Designing a nanobody against a HicA family toxin

This site on a bacterial addiction module toxin of the HicA family poses a mixed chemical problem. Its strands and helical surface put nonpolar side chains next to lysines and polar amides, so a binder has to cover greasy surface while accommodating groups that need water or a polar partner. All structures and outcomes here are computed rather than measured, and real binding may differ.

Target sequence: MKTPVLKSNQVVKKLKRAGFCKYHQKGSHLVMKHESDKRMCVVPIHQGKDIPRPTLKNIIAKQAKLSIKEFINL

Starting nanobody: QVQLQESGGGLVQAGGSLRLSCTTSGFTSSIFALSWFRQAPGEEREFVGRIYPLVDITRYADSVKGRFTISRDNAKNTFYLQMNSLKTEDTAVYYCAAELIFDLYDYWGQGTQVTVSS

In silico complex, binder last:
Amino acid sequence: MKTPVLKSNQVVKKLKRAGFCKYHQKGSHLVMKHESDKRMCVVPIHQGKDIPRPTLKNIIAKQAKLSIKEFINL
Amino acid sequence: QVQLQESGGGLVQAGGSLRLSCTTSGFTSSIFALSWFRQAPGEEREFVGRIYPLVDITRYADSVKGRFTISRDNAKNTFYLQMNSLKTEDTAVYYCAAELIFDLYDYWGQGTQVTVSS
């Protein structure tokens, strides 16, 4: 299943549904932390622009530890 | 080109201390996570500890908690693993690994041998 094309606000919304909360912002990087486990994610915040697919795949698979299918259904 | 180089391994007596270094270079983006792993002969690679440099949060495996500490020196582009109260079961090749914010590839060092004698 291919990585979707999403903007930063859409990715943040989906990660909140997965249990992540905003934790810290450093420049254009939003750090999110999972409420009940130790997972951390960093989302680039660029208003109105799509997140590049390789970047989003890294956020989903490596950082959030989710499959593409799981993430799309959030 | 991203490179990681471990150093500081060697032979140490049980109860002793050793500090490993992981020197980093060639980064194209900020480090998401810098991790230490170890692998003893005949065993799978084992997580030791991790630092998230943007927020300075550290995590450790239960087997090393309280004995090992990760730190960094940004001026030297180096991360450290301070290992105290060493035990023979800590004997392994130790690796540092980096995950970058915008890169799917995991970057690994070559490893450094730590041998703890009784």

Numbering is sequential along each chain, with no antibody scheme. Initially, the binder's CDR1 and CDR2 lie mainly against the target's strands, around Tyr23, Met40 and Val42, while CDR3 reaches the target's helical residues Thr55, Asn58 and Lys62. Each variant is made from the best design so far, which I call the template.

The Y52F+I101L variant, set against the starting template, is predicted to be a stronger binder. Phe52 keeps the contact with target Met40 without the hydroxyl, and Leu101 still rests on target Val42. Backbone hydrogen bonds to target Asn58 move from binder residues 100 and 101 to 102 and 103, and binder Phe102 gains target Ile59. CDR3 may be better seated, though neither mutation can take sole credit. Both carry forward.

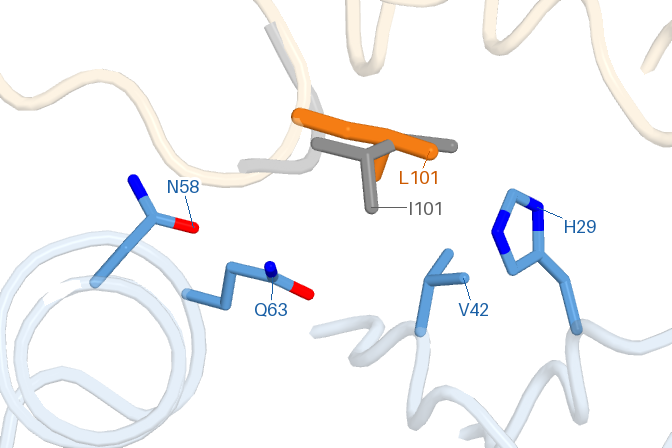
I101L near target His29, Val42, Asn58 and Gln63, with the old side chain gray, the new one orange and target residues blue. Only one of the repeated predictions is pictured each time, with dashes for its possible hydrogen bonds; a bond that most other predictions lack is treated as absent in the text.

Carrying F52L+L104D, the binder is expected to interact far more weakly than the template. No reliable pose emerges. In the template, Phe52 covers target Met40 and Leu104 lies along target Lys57, Asn58 and Lys62, so losing either piece of packing could be responsible. The pair is dropped.

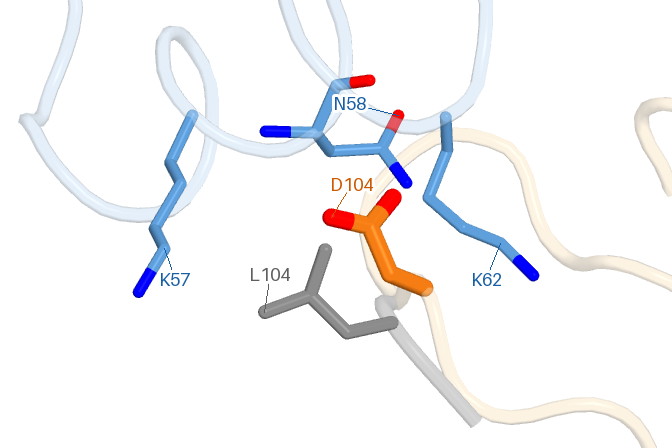
L104D laid onto the template's pose, beside target Lys57, Asn58 and Lys62.

L104D+Y105S makes the nanobody bind better in the prediction and gives the new template. Asp104 trades leucine's packing for a hydrogen bond to target Asn58 and keeps the backbone bond to target Lys62. Ser105 grazes that lysine, whereas Tyr105 had no steady partner. A carboxylate plausibly suits this amide and its lysine neighbours. Since Asp104 is acceptable here, suspicion for the previous loss shifts toward F52L.

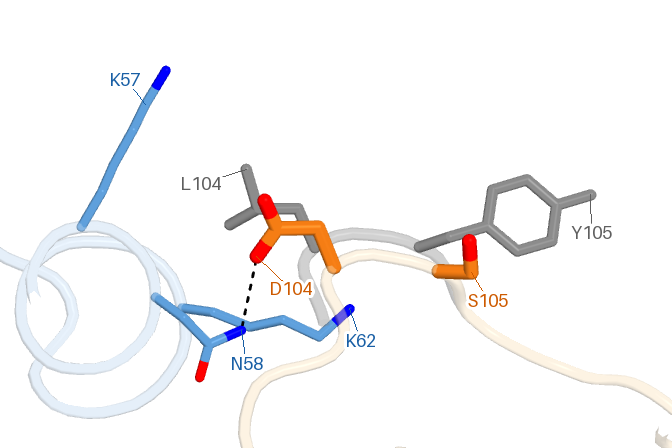
L104D+Y105S with target Lys57, Asn58 and Lys62.

Predicted affinity following V55Y+D104T turns out far lower, and the template stays. Binder Val55 normally nestles against target Tyr23, His24 and Val31, where tyrosine may be too large, while Thr104 removes the carboxylate facing target Asn58. Without a dependable pose or single mutations, the effects cannot be separated.

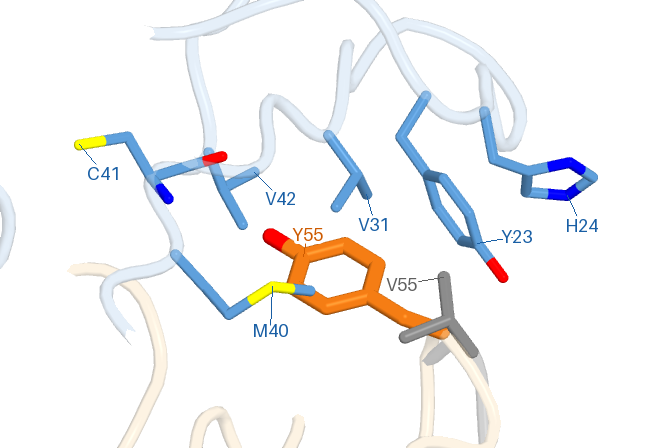
V55Y laid onto the template's pose, among target Tyr23, His24, Val31 and Met40.

The F102D+S105T variant is modelled as a much weaker binder than the template and is discarded. Its placement is uncertain, but the original Phe102 sits among target Val42, Pro44, Thr55 and Ile59. Putting a charge into that largely nonpolar patch seems a likelier problem than adding a methyl to binder Ser105, which only brushes target Lys62.

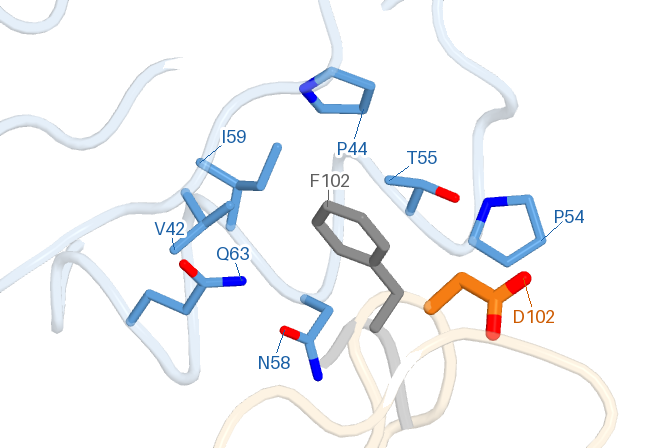
F102D with target Val42, Pro44, Thr55 and Ile59.

With V55T alone, the computed interaction is far weaker than the template's, so valine stays. Threonine has nearly the same shape but swaps a methyl for a hydroxyl. No trustworthy pose remains, which suggests that the patch formed by target Tyr23, His24 and Val31 does not repay the cost of stripping water from a polar group.

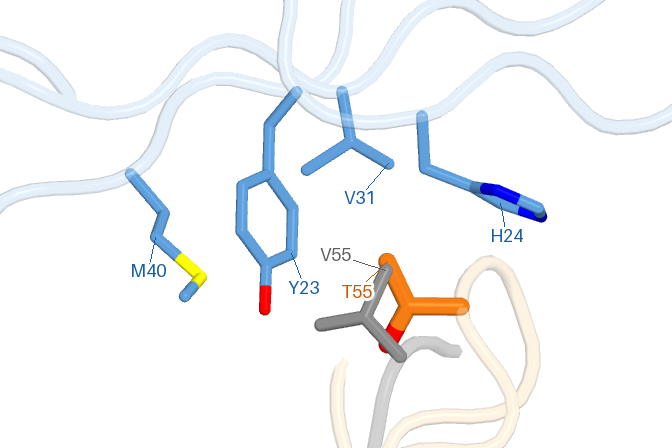
V55T with target Tyr23, His24, Val31 and Met40.

V55L+I57V is predicted to make binding much worse and is not kept. Both original residues touch target Tyr23, and both replacements are nonpolar, yet the complex no longer settles into a clear arrangement. Shape presumably matters too: leucine is longer and branches differently at 55, while valine shortens the reach at 57.

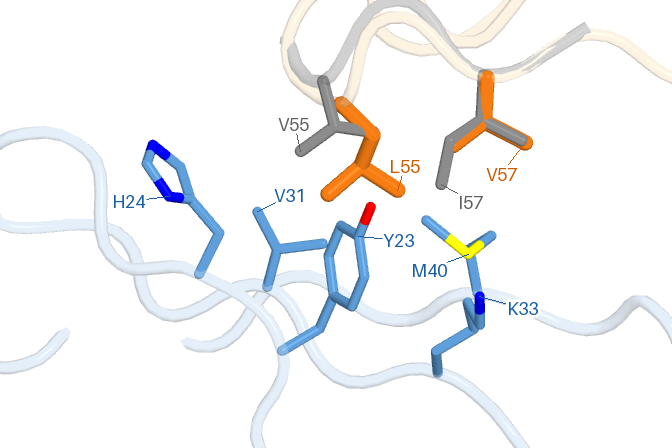
V55L+I57V laid onto the template's pose, near target Tyr23, His24, Val31, Lys33 and Met40.

Modelled affinity after F32Y+L54I falls steeply, leaving the template unchanged. Binder Phe32 contacts target Met40, Val42 and Gln63, and binder Leu54 shares that valine. The added hydroxyl or the relocated branch could disturb this packing, but there is no credible pose to tell which.

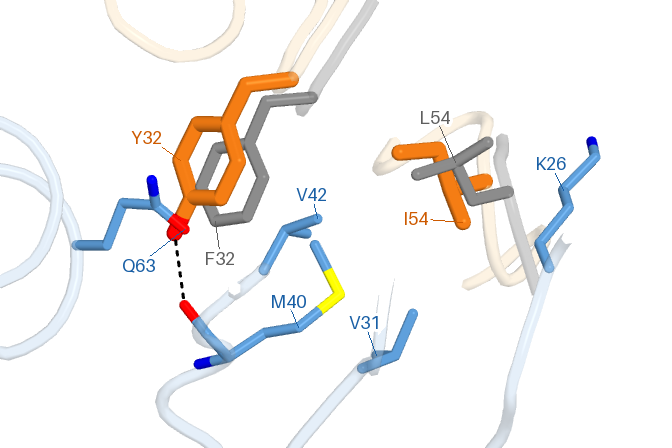
F32Y+L54I with target Lys26, Val31, Met40, Val42 and Gln63.

The I57F variant, compared with the template, is predicted to bind more strongly and replaces it. Where Ile57 touched target Tyr23, Phe57 lies against target Lys33, Lys38 and Met40. Lysine has a long hydrocarbon stem beneath its charge, and methionine packs well with aromatic rings, so the broader side chain probably makes better use of this surface.

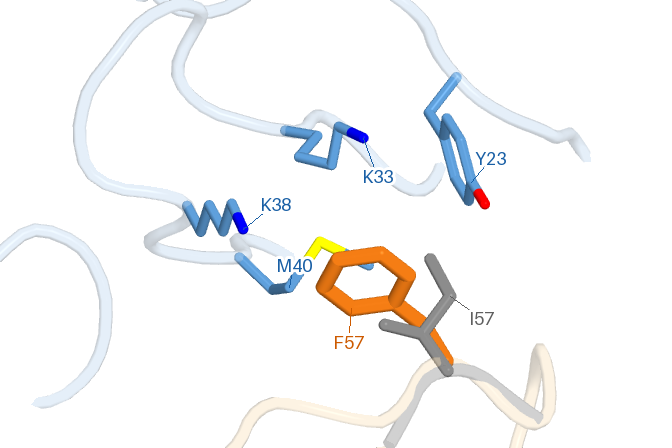
I57F with target Tyr23, Lys33, Lys38 and Met40.

Carrying F102N+S105W, the binder forms a far weaker predicted interaction, and neither mutation is retained. The pose is unresolved. Asparagine is neutral, but likely too small and polar to replace the ring against target Val42, Pro44, Thr55 and Ile59. A bulky tryptophan near target Lys62 may add to the damage.

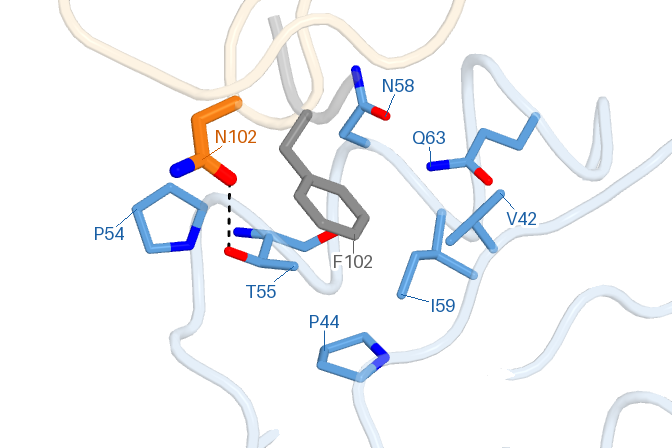
F102N with target Val42, Pro44, Thr55 and Ile59.

L101Y is expected to make the nanobody bind far worse, so it is set aside. Leu101 rests on target Val42, whereas the tyrosine version cannot be placed with confidence. A long, rigid ring with a polar tip may simply not fit there.

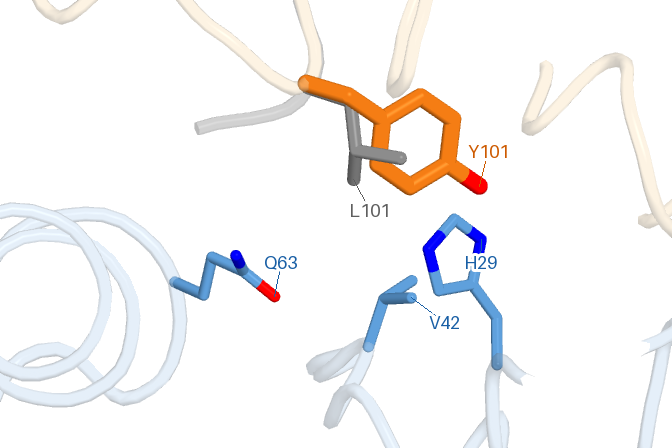
L101Y laid onto the template's pose, near target His29, Val42 and Gln63.

Computed affinity following L101I comes out far lower, and leucine is kept. Restoring the starting isoleucine loses the contact with target Val42 and leaves no steady replacement. The two residues are isomers, so branching appears to matter. Isoleucine did reach that valine in the starting design, a reminder that fit depends on the surrounding sequence.

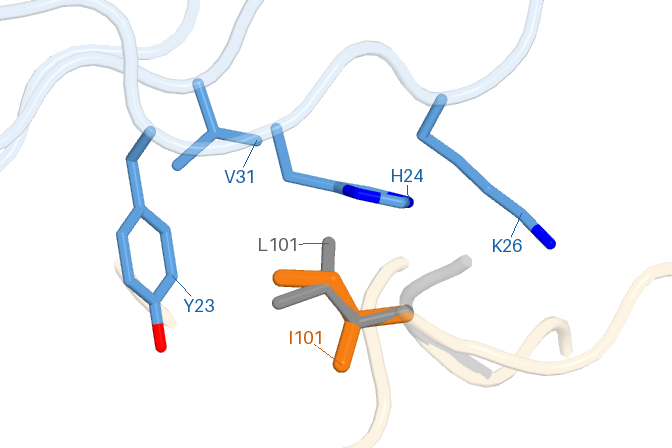
L101I, with the old binder laid onto the new pose, near target Tyr23, His24, Lys26 and Val31.

The F52S+D104E variant is a much weaker binder than the template in the model and is dropped. Glu104 preserves the hydrogen bonds to target Asn58 and Lys62, and its neighbours add backbone bonds to that lysine. Ser52, however, hardly reaches target Met40. Binder Phe57 loses target Lys33 and Met40, and binder Val55 exchanges target His24 for Met40. This points toward disrupted CDR2 packing, although F52S is not tested alone.

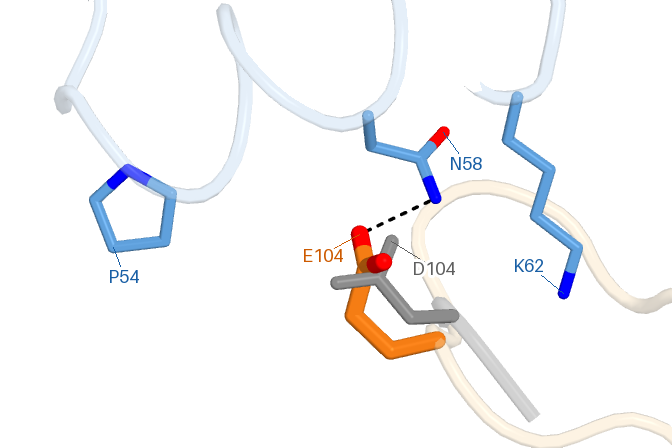
D104E with target Pro54, Asn58 and Lys62.

With F102E+D106S, the expected interaction is far weaker than that of the template, which stands. No convincing pose is found. Glutamate brings a charge to the nonpolar patch that binder Phe102 occupied, and serine removes binder Asp106's salt bridge to target Lys62. Either could be costly.

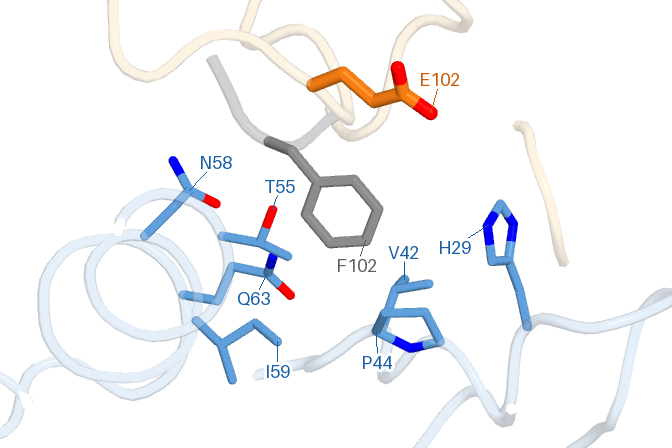
F102E laid onto the template's pose, among target Val42, Pro44, Thr55 and Ile59.

F102D+D104L makes predicted binding much worse and is also discarded. The binder has no well-defined position. It gives up both the ring against target Val42 and Ile59 and the side-chain hydrogen bond to target Asn58. Leu104 was compatible with earlier templates, so Asp102 is the stronger suspect.

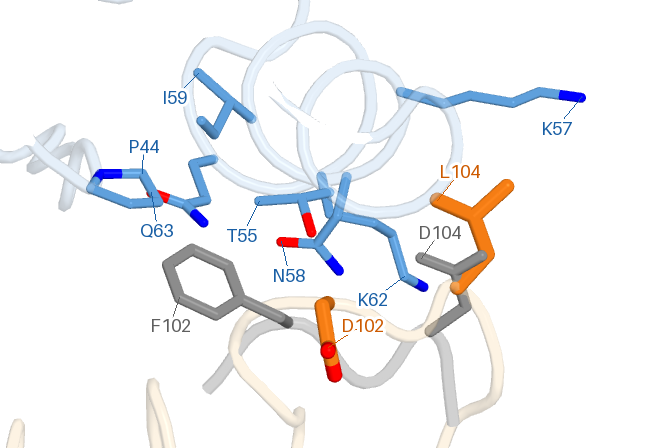
F102D+D104L with target Pro44, Thr55, Lys57, Asn58, Ile59 and Lys62.

Affinity after F57P is computed to be far lower, so Phe57 remains. Proline removes the ring lying against target Lys33, Lys38 and Met40, and it also restricts the backbone and lacks an amide hydrogen. With no reliable structure, lost packing and a distorted CDR2 are both plausible.

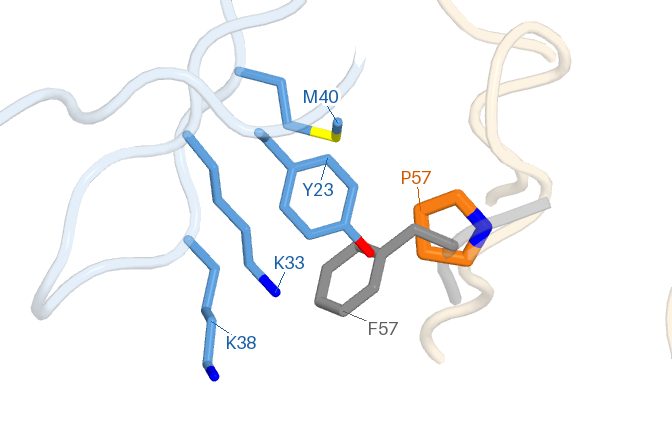
F57P with target Tyr23, Lys33, Lys38 and Met40.

The E99A variant, set against the template, is a stronger predicted binder and is adopted. Glu99 leaned on target Lys62 without forming a salt bridge, and Ala99 only skims it. Binder Ser105 gains a backbone hydrogen bond to that lysine, while binder Arg59 stops packing against target Lys38. The smaller residue may let CDR3 settle around the lysine more comfortably.

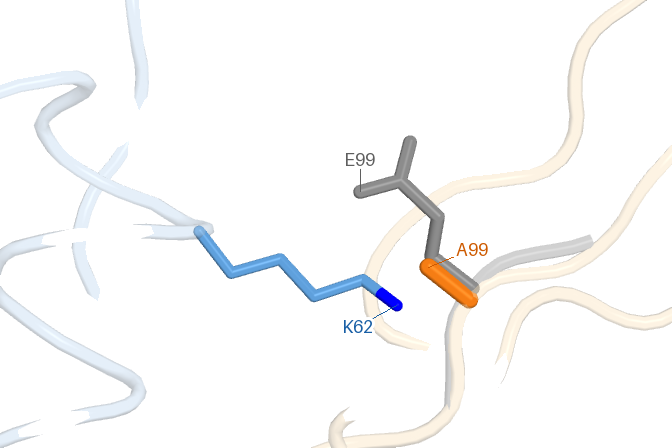
E99A beside target Lys62.

Carrying F102L, the binder is predicted to interact far more weakly, and the template is retained. Leucine only brushes target Thr55 and Asn58, where phenylalanine engaged target Val42, Pro44, Thr55 and Ile59. The pose shifts, and binder Asp104 loses its hydrogen bond to target Asn58. Being nonpolar is apparently not enough without the ring's size and shape.

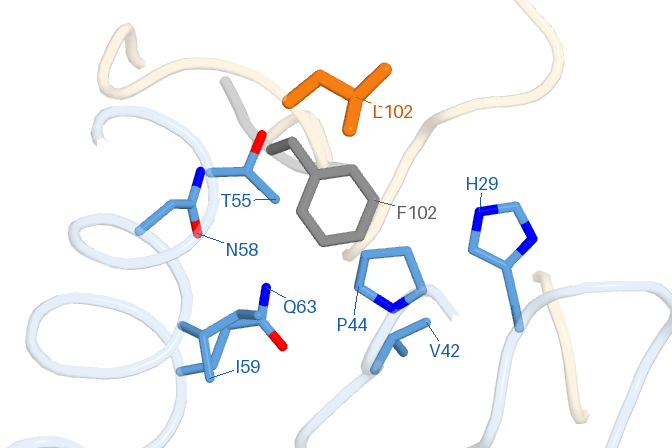
F102L with target Val42, Pro44, Thr55, Asn58 and Ile59.

The best design overall is Y52F+I57F+E99A+I101L+L104D+Y105S. It is predicted to bind far better than the start, with a confidently modelled interface.

Final sequence: QVQLQESGGGLVQAGGSLRLSCTTSGFTSSIFALSWFRQAPGEEREFVGRIFPLVDFTRYADSVKGRFTISRDNAKNTFYLQMNSLKTEDTAVYYCAAALLFDDSDYWGQGTQVTVSS

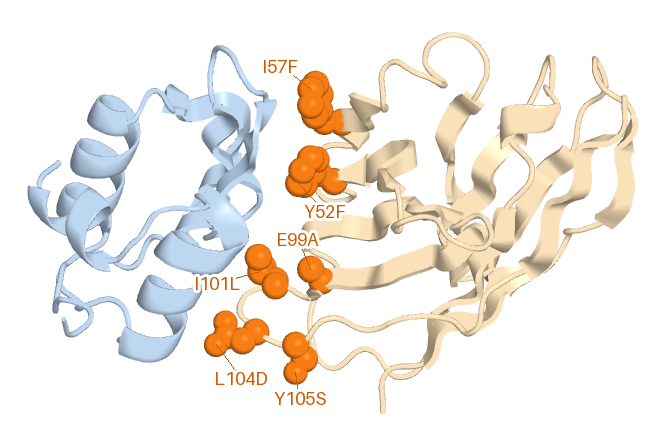
The final complex, with the target pale blue, the binder pale orange and side chains that differ from the start as orange spheres.

Against this target, the predictions favor closely fitted nonpolar side chains with a polar edge. Binder Phe32, Phe52 and Phe57 surround target Met40, binder Leu54 and Leu101 meet target Val42, and binder Val55 fits against target Tyr23, His24 and Val31. Binder Phe102 spans strand and helix, and every variant replacing it fares far worse. The evidence for positions 32, 52 and 54 is less direct, since they change only in pairs.

At target Asn58 and Lys62, the predictions favor backbone hydrogen bonds from binder residues 103 to 105, aspartates at 104 and 106, and small residues at 99 and 105. They argue against polar or smaller replacements for the binder's rings, proline at 57, and assuming that a conservative swap at 55 or 101 is harmless.